Scientist: The target is thioredoxin from Beijerinckia: MPSLKVTDATFARAVIDAGLPVFVDFWADWCGPCHAVAPLLEDLADELQGRVIVAKLNIDENPDTTALQDIHSVPTFKIFKNGELAAQDIGAYTKDALRAWILETIA

The starting binder is an antibody Fv: VH: EVQLVESGGGLVQPGKSLKLSCEASGFTFSDSSMHWVRQAPGRGLESVAYISSSGKVAKYADAVKGRFTVSRDNAKNLLFLQMNILKSEDTAMYYCARQEGDKFYWGQGTMVTVSS VL: DIQMTQSPSSLPASLGDRVTINCQASQDIFNRLNWYQQKPGKAPKLLIYYASNLADGVPSRFSGSGSGRDSSFTISSLESEDIGSYYCQQMGEPLGTFGPGTKLEIK

Here is the predicted structure of the unmutated complex.
Amino acid sequence: MPSLKVTDATFARAVIDAGLPVFVDFWADWCGPCHAVAPLLEDLADELQGRVIVAKLNIDENPDTTALQDIHSVPTFKIFKNGELAAQDIGAYTKDALRAWILETIA
Amino acid sequence: EVQLVESGGGLVQPGKSLKLSCEASGFTFSDSSMHWVRQAPGRGLESVAYISSSGKVAKYADAVKGRFTVSRDNAKNLLFLQMNILKSEDTAMYYCARQEGDKFYWGQGTMVTVSS
Amino acid sequence: DIQMTQSPSSLPASLGDRVTINCQASQDIFNRLNWYQQKPGKAPKLLIYYASNLADGVPSRFSGSGSGRDSSFTISSLESEDIGSYYCQQMGEPLGTFGPGTKLEIK
Repeated sequence: MPSLKVTDATFARAVIDAGLPVFVDFWADWCGPCHAVAPLLEDLADELQGRVIVAKLNIDENPDTTALQDIHSVPTFKIFKNGELAAQDIGAYTKDALRAWILETIA
Repeated sequence: EVQLVESGGGLVQPGKSLKLSCEASGFTFSDSSMHWVRQAPGRGLESVAYISSSGKVAKYADAVKGRFTVSRDNAKNLLFLQMNILKSEDTAMYYCARQEGDKFYWGQGTMVTVSS
Repeated sequence: DIQMTQSPSSLPASLGDRVTINCQASQDIFNRLNWYQQKPGKAPKLLIYYASNLADGVPSRFSGSGSGRDSSFTISSLESEDIGSYYCQQMGEPLGTFGPGTKLEIK
């Protein structure tokens, strides 16, 4: 299952009403590390189907959510459980490190 | 092979306008964000403008805000820089740059001289 | 905006010398830093990306290091073809700003 595109218009419904934990990748076109991690996140979306929703939000196209989420650098990753922020981190990780972090956070 | 060819430079009087073009080939143009970078004679490199791969987002250096507009035509593989209200301090070599990851790939540049 | 400083501004050196150029950002840019060499009348040439990765075809006498706000660029043994200007560039924001440059000259 591919990652979910999220926008200012859909963020509340996609994160709060999802029924599963949501991992959000905050990214930008000009961010080289964001592009490097993107295929790893697609793999994880498939591998963790039914346990976590992997979502992506472009910070330049979605300024309202970017401001409300206090995003100052990219990539930034946030995990939401039941509409509440459960964890966040900044920077690039290996696929295995991301998987472990997600699974630990949603346990 | 990646190629970027700038054109449209020349000699122009202060207060006038000029439009630069950059023709891209050798990569999927619509997948890359693009940049304009300039260099005044004997001076350093200065970022001028950024445009996202889709063209939806553009950013400008403070020195050119309100005067310059970056745009792109993804069907024709063209990047543009519309320069209005030109000033002598805009005199520079203007480079088109493709971004892949954090790396820039540069064209050869086109010279803009603003002089009365 | 992320301001970049670069030192020294001018660097006279002898063939065979080890030379070091330093670059500092006004805020944390992690490893998001490029180094360029520029010859007169030519476009800049990428030497280093992600602070320490050598670009294709760049000789191994060139190296880079750094993280956070501080980065350095080293030529282990200066050759005559290394004369030119050197610039760092941060990639932590959409307009990747440049350091003011270092002019490397043979004594």

Where do they meet?

Colleague: Around the target's exposed W30. HC and LC mark the binder's heavy and light chains, unmarked residues are the target's, and numbering is sequential along each chain. HC Y50, HC Q99 and LC P94 surround W30, with HC Q99 also hydrogen-bonding to its backbone. CDR-H2 meets acidic D29 and D60, while the light chain covers P33 and I90. All structures and binding outcomes here are computed, not measured.

Scientist: Does HC S52T with HC S54L damage binding?

Colleague: It does; predicted binding suffers badly. In CDR-H2, HC S52 rests against D29 and HC S54 has no steady partner. The variant has no reliable pose, perhaps because extra bulk crowds this loop.

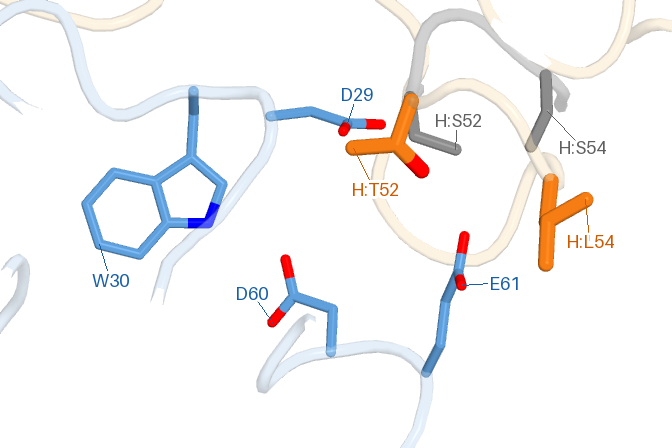
HC S52T and HC S54L near D29, D60 and E61, with old side chains gray, new ones orange and target residues blue. These views use one predicted model apiece and draw its polar contacts as dashes; the discussion ignores those that don't recur across predictions.

Scientist: How would you categorise HC S53Y, HC V57H, HC G101S and LC Y50N?

Colleague: Strongly affinity-reducing, by prediction. They replace the serine hydrogen-bonded to D29, the valine against D60, a glycine grazing G32 and the ring on P33. No clear pose emerges to show which matters most.

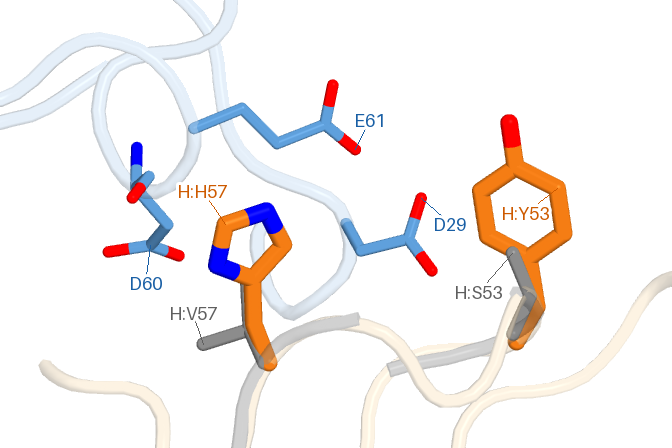
HC S53Y and HC V57H, overlaid on the earlier pose beside D29, D60 and E61.

Scientist: Where does LC G92A with LC P94A land relative to the running best?

Colleague: Above it in predicted binding, so both carry forward. These CDR-L3 positions keep their roles: LC A92 grazes W30 and LC A94 sits against it. Elsewhere, HC K59 gains a salt bridge to D60. The alanines may let the interface settle differently, but neither can be credited alone.

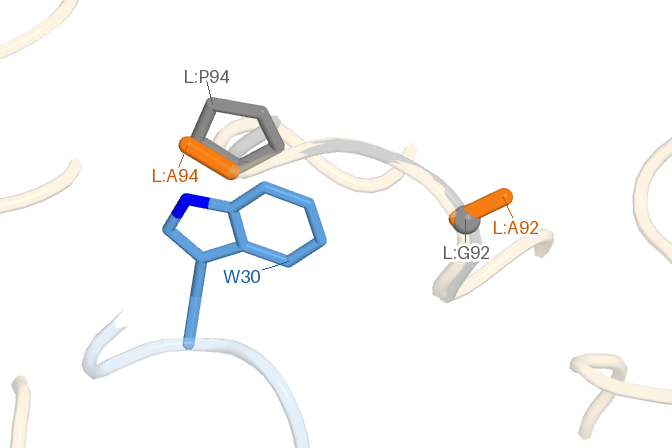
LC G92A and LC P94A beside W30.

Scientist: Do HC Y50L, HC S54R, HC D102E and LC R32S harm binding?

Colleague: They do; modelled binding falls sharply. The original residues respectively flank W30, brush E61, hydrogen-bond to the G32 backbone and lean on P33. The variant cannot be placed reliably, possibly because several supports change at once.

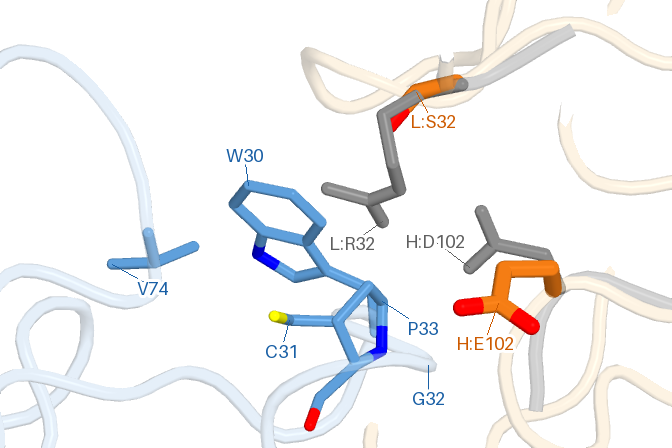
HC D102E and LC R32S, overlaid on the earlier pose near G32 and P33.

Scientist: Categorise HC Y50D, HC S52G, HC G101T and LC R32S.

Colleague: Predicted to be strongly affinity-reducing. The binder docks differently. HC D50 and HC G52 leave W30 and D29 for Y93, and LC S32 moves from P33 to G32. HC T101 meets W30 and V74 and hydrogen-bonds to S73, apparently without making up for the original arrangement.

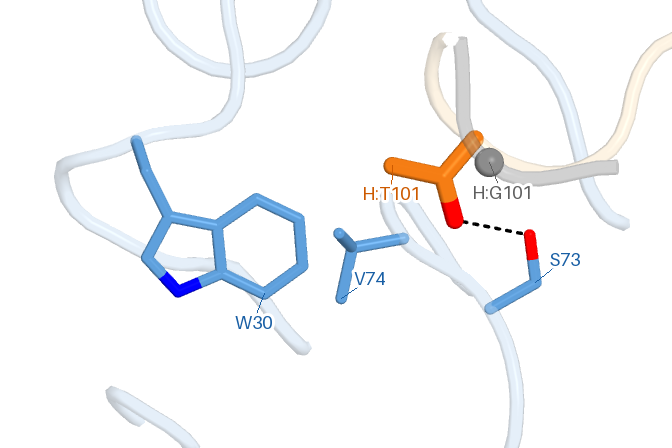
HC G101T near W30, S73 and V74, with the old binder overlaid on the new pose.

Scientist: Where do HC Y50S, HC G101R, LC Y50P and LC E93S land?

Colleague: Far below the running best in the predictions, with no dependable pose. The tyrosines against W30 and P33 both disappear, probably sacrificing broad surfaces suited to those rings. HC G101 and LC E93 only skim the target beforehand, though arginine needs much more room than glycine.

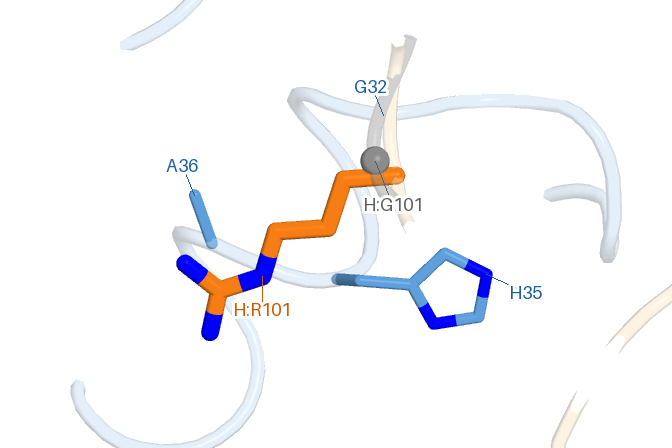
HC G101R near G32, H35 and A36.

Scientist: Does HC S32D with HC D102N damage binding?

Colleague: It does; expected binding drops steeply. HC position 32 has no steady contact either way. In CDR-H3, aspartate's hydrogen bond to the G32 backbone gives way to a glancing touch from neutral asparagine. That alone may not explain so large a drop.

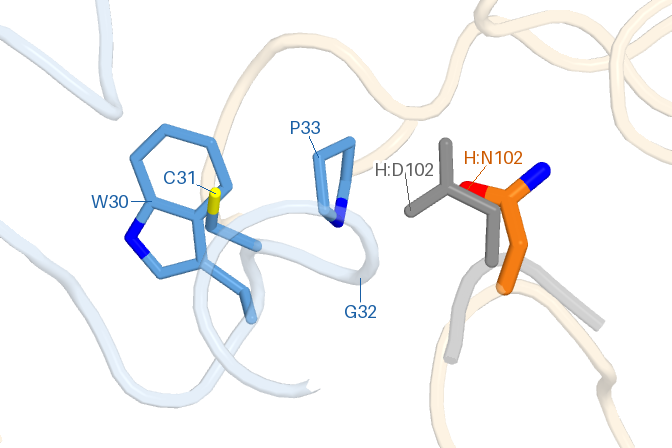
HC D102N beside W30, C31, G32 and P33.

Scientist: Which category fits HC Y50L, HC S52V, HC V57L and LC R32Y?

Colleague: Strongly affinity-reducing, as modelled. The residues meeting W30, D29, D60 and P33 all change, and no convincing pose results. Leucine lacks tyrosine's flat face, and extra hydrocarbon may suit the two aspartates poorly.

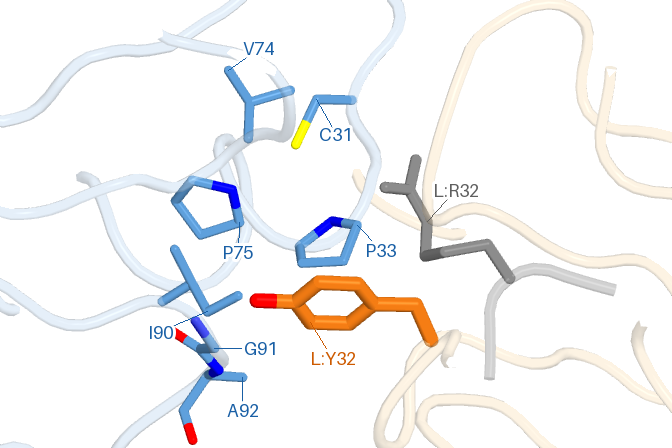
LC R32Y near P33, V74, P75 and I90.

Scientist: Where does the variant with HC Y50F, HC S53L, HC S54T and LC Y50G land?

Colleague: Far below the running best in predicted binding. It removes a hydroxyl beside W30, the serine bonding to D29 and the ring against P33, and adds a methyl near E61. Keeping an aromatic at HC position 50 isn't enough in this combination, whose pose is uncertain.

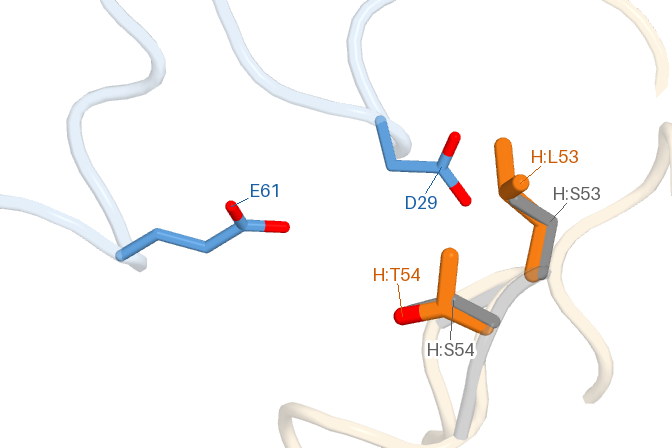
HC S53L and HC S54T, overlaid on the earlier pose beside D29 and E61.

Scientist: Does HC S33L with HC S53L hurt binding?

Colleague: It does; predicted binding suffers greatly. In CDR-H1, HC L33 presses against D29 and W30, which serine only grazes. But HC L53 loses the hydrogen bonds to D29, and HC S52 loses its contact there too. Nonpolar packing seems a poor substitute for satisfying that carboxylate.

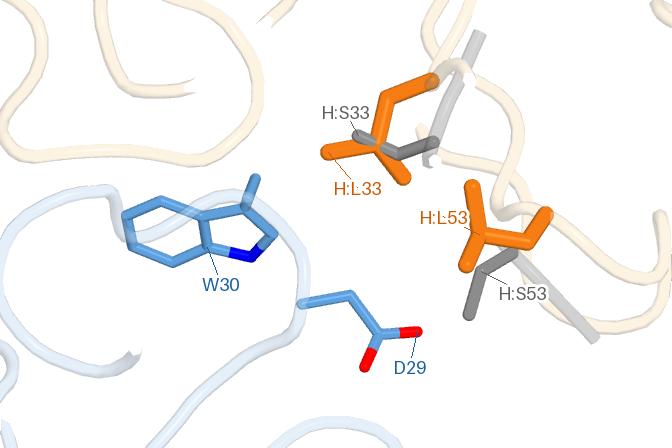
HC S33L and HC S53L beside D29 and W30.

Scientist: Categorise HC S33P with LC R32Q.

Colleague: Affinity-enhancing by prediction, and both join the running best. HC P33 turns a light touch on D29 into packing, and its ring may steady CDR-H1. LC Q32 keeps arginine's contact with P33 without the charge. HC D102 now rests against G32 without its hydrogen bond, so that bond appears dispensable here.

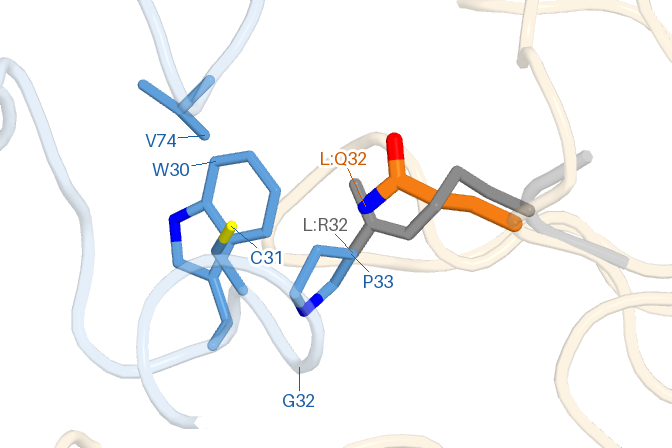
LC R32Q near G32, P33 and V74.

Scientist: Where do HC V57N, HC G101K, LC Y50W and LC M91S land?

Colleague: Far below the running best, as computed. HC N57 adds a hydrogen bond to D60, HC K101 reaches H35, LC W50 extends from P33 to A36, and LC S91 still only skims W30. However, the pose shifts, costing HC S52 its D29 contact and HC S53 its backbone bond there. Those losses plausibly outweigh the additions.

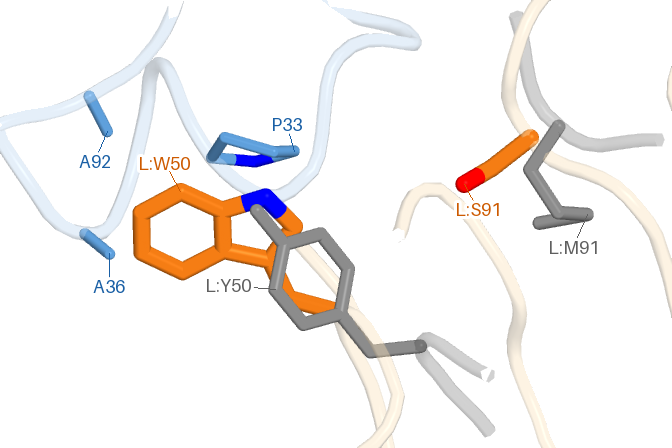
LC Y50W and LC M91S with the target's P33, A36 and A92.

Scientist: Do HC P33S, HC S54D, HC K56S and LC E93R damage binding?

Colleague: They do; modelled binding is much weaker. The proline against D29 goes, as does a lysine unfavourably close to K5. HC S54 has no steady contact beforehand, and LC E93 merely brushes W30. Without a trustworthy pose, the cause stays open.

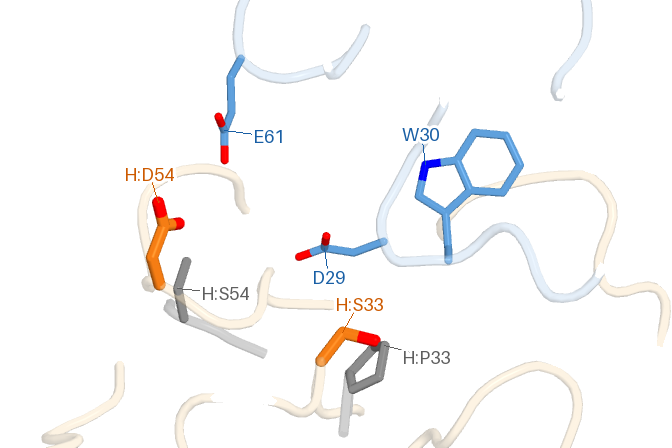
HC P33S and HC S54D near D29, W30 and E61.

Scientist: How would you categorise HC S32D, HC S54D, LC F30R and LC E93Q?

Colleague: Predicted to be affinity-enhancing, and all four carry forward. In CDR-L1, LC R30 keeps phenylalanine's packing against I90 and adds hydrogen bonds to S73 and the P75 backbone. Arginine's long stem and polar tip suit such a mixed surface, though its contribution isn't isolated. HC D32 has no steady partner, and LC Q93 still grazes W30. HC D54 brings a like charge near E61, while the one between HC K56 and K5 disappears.

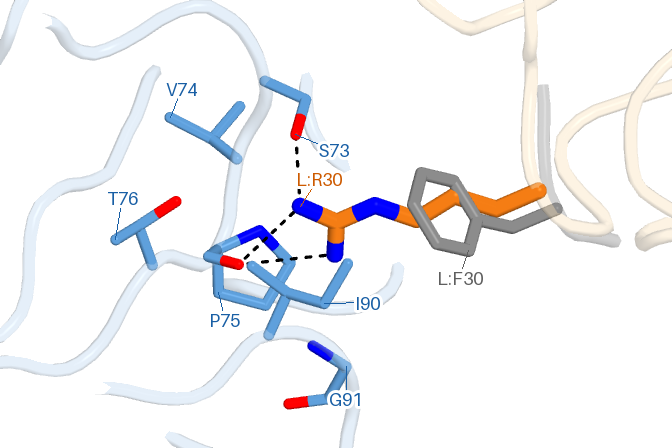
LC F30R beside S73, P75 and I90.

Scientist: Where do HC Y50V, HC D54E, HC K56R and HC G101E land?

Colleague: Far below the running best in expected binding. HC E54 sits clear of E61, HC R56 forms a salt bridge with it, HC E101 meets G32 and A36, and HC D102 regains its G32 hydrogen bond. Yet HC V50 loses contact with W30, suggesting that the aromatic packing matters more than those gains.

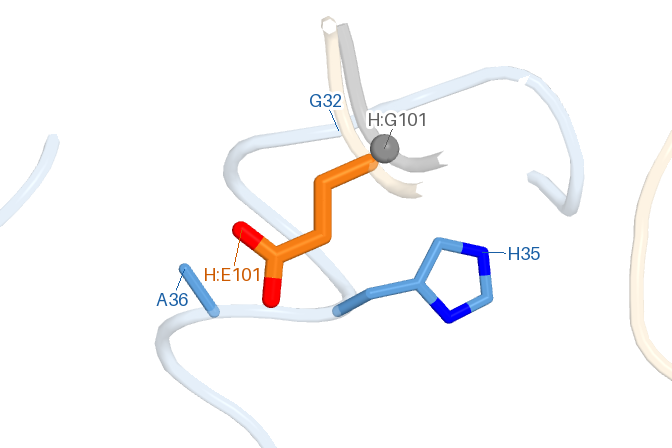
HC G101E near G32, H35 and A36.

Scientist: Does HC S53R with LC A94M harm binding?

Colleague: It does; predicted binding is far weaker. HC R53 trades serine's hydrogen bonds for salt bridges to D29 and E61. LC M94 reaches beyond W30 to I59, I71 and H72, bonding backbone to backbone with the last. The pose shifts and HC Y50 gains hydrogen bonds, but HC P33 and HC S52 leave D29. The longer side chains may displace a better fit.

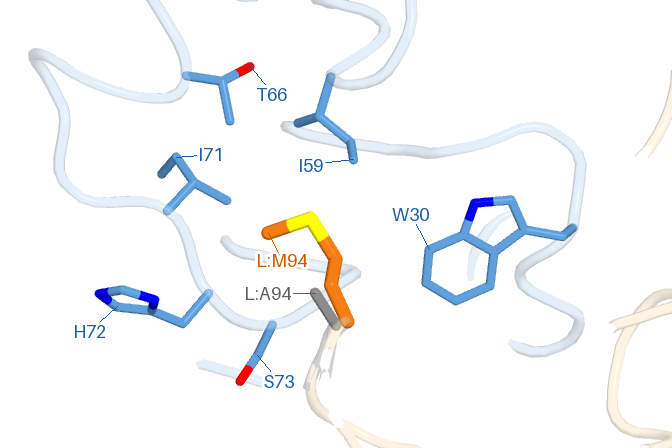
LC A94M near W30, I59, I71 and H72, with the old binder overlaid on the new pose.

Scientist: Categorise LC R30D with LC A92L.

Colleague: Strongly affinity-reducing, by prediction. LC D30 loses arginine's contacts with S73, P75 and I90, while LC L92 only grazes W30, as alanine does. The short, acidic aspartate is the likelier cause, although the mutations come together.

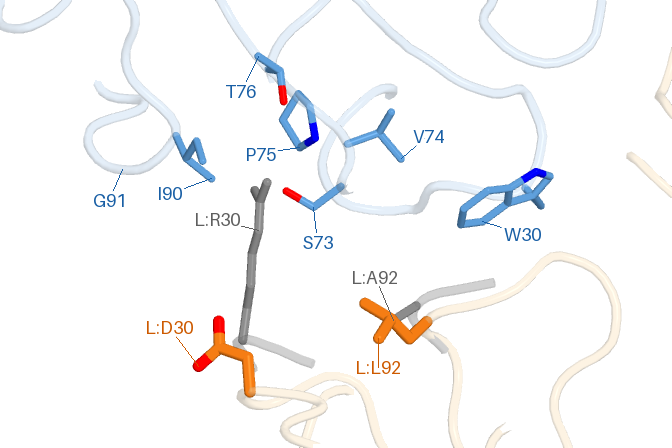
LC R30D and LC A92L with W30, S73, P75 and I90.

Scientist: Which design is best overall?

Colleague: The one carrying HC S32D, HC S33P, HC S54D, LC F30R, LC R32Q, LC G92A, LC E93Q and LC P94A. It has a confidently modelled interface and far better predicted binding than the start: VH: EVQLVESGGGLVQPGKSLKLSCEASGFTFSDDPMHWVRQAPGRGLESVAYISSDGKVAKYADAVKGRFTVSRDNAKNLLFLQMNILKSEDTAMYYCARQEGDKFYWGQGTMVTVSS VL: DIQMTQSPSSLPASLGDRVTINCQASQDIRNQLNWYQQKPGKAPKLLIYYASNLADGVPSRFSGSGSGRDSSFTISSLESEDIGSYYCQQMAQALGTFGPGTKLEIK

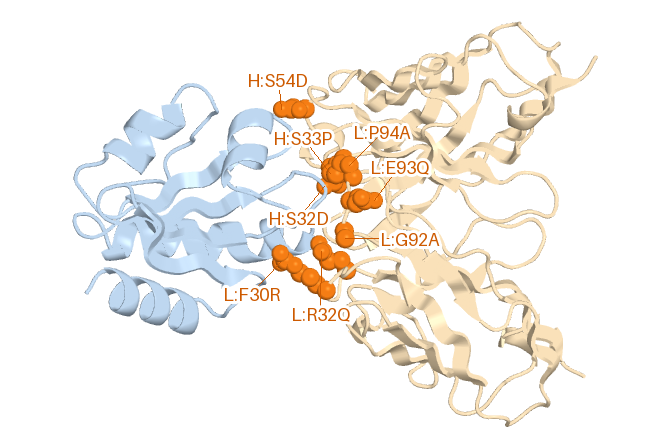
The final complex, with the target pale blue, the binder pale orange and side chains differing from the start as orange spheres.

Scientist: What does this target want from a binder?

Colleague: The predictions favour enclosing W30 with aromatic HC Y50, hydrogen-bonding HC Q99 and small LC A94. At D29 they favour compact HC P33 and HC S52, plus the hydroxyl of HC S53. D60 suits packing from HC V57 and positive charge from HC K59. HC D102 and the ring of LC Y50 cover G32 and P33, while long, hydrogen-donating LC R30 spans S73, P75 and I90.

They disfavour variants that replace either tyrosine, enlarge HC S52, HC S53 or HC G101, or put a short acid at LC position 30. Since the mutations come in groups, these preferences are inferences. New contacts, even salt bridges, appear not to repay a loosened hold on D29 or W30.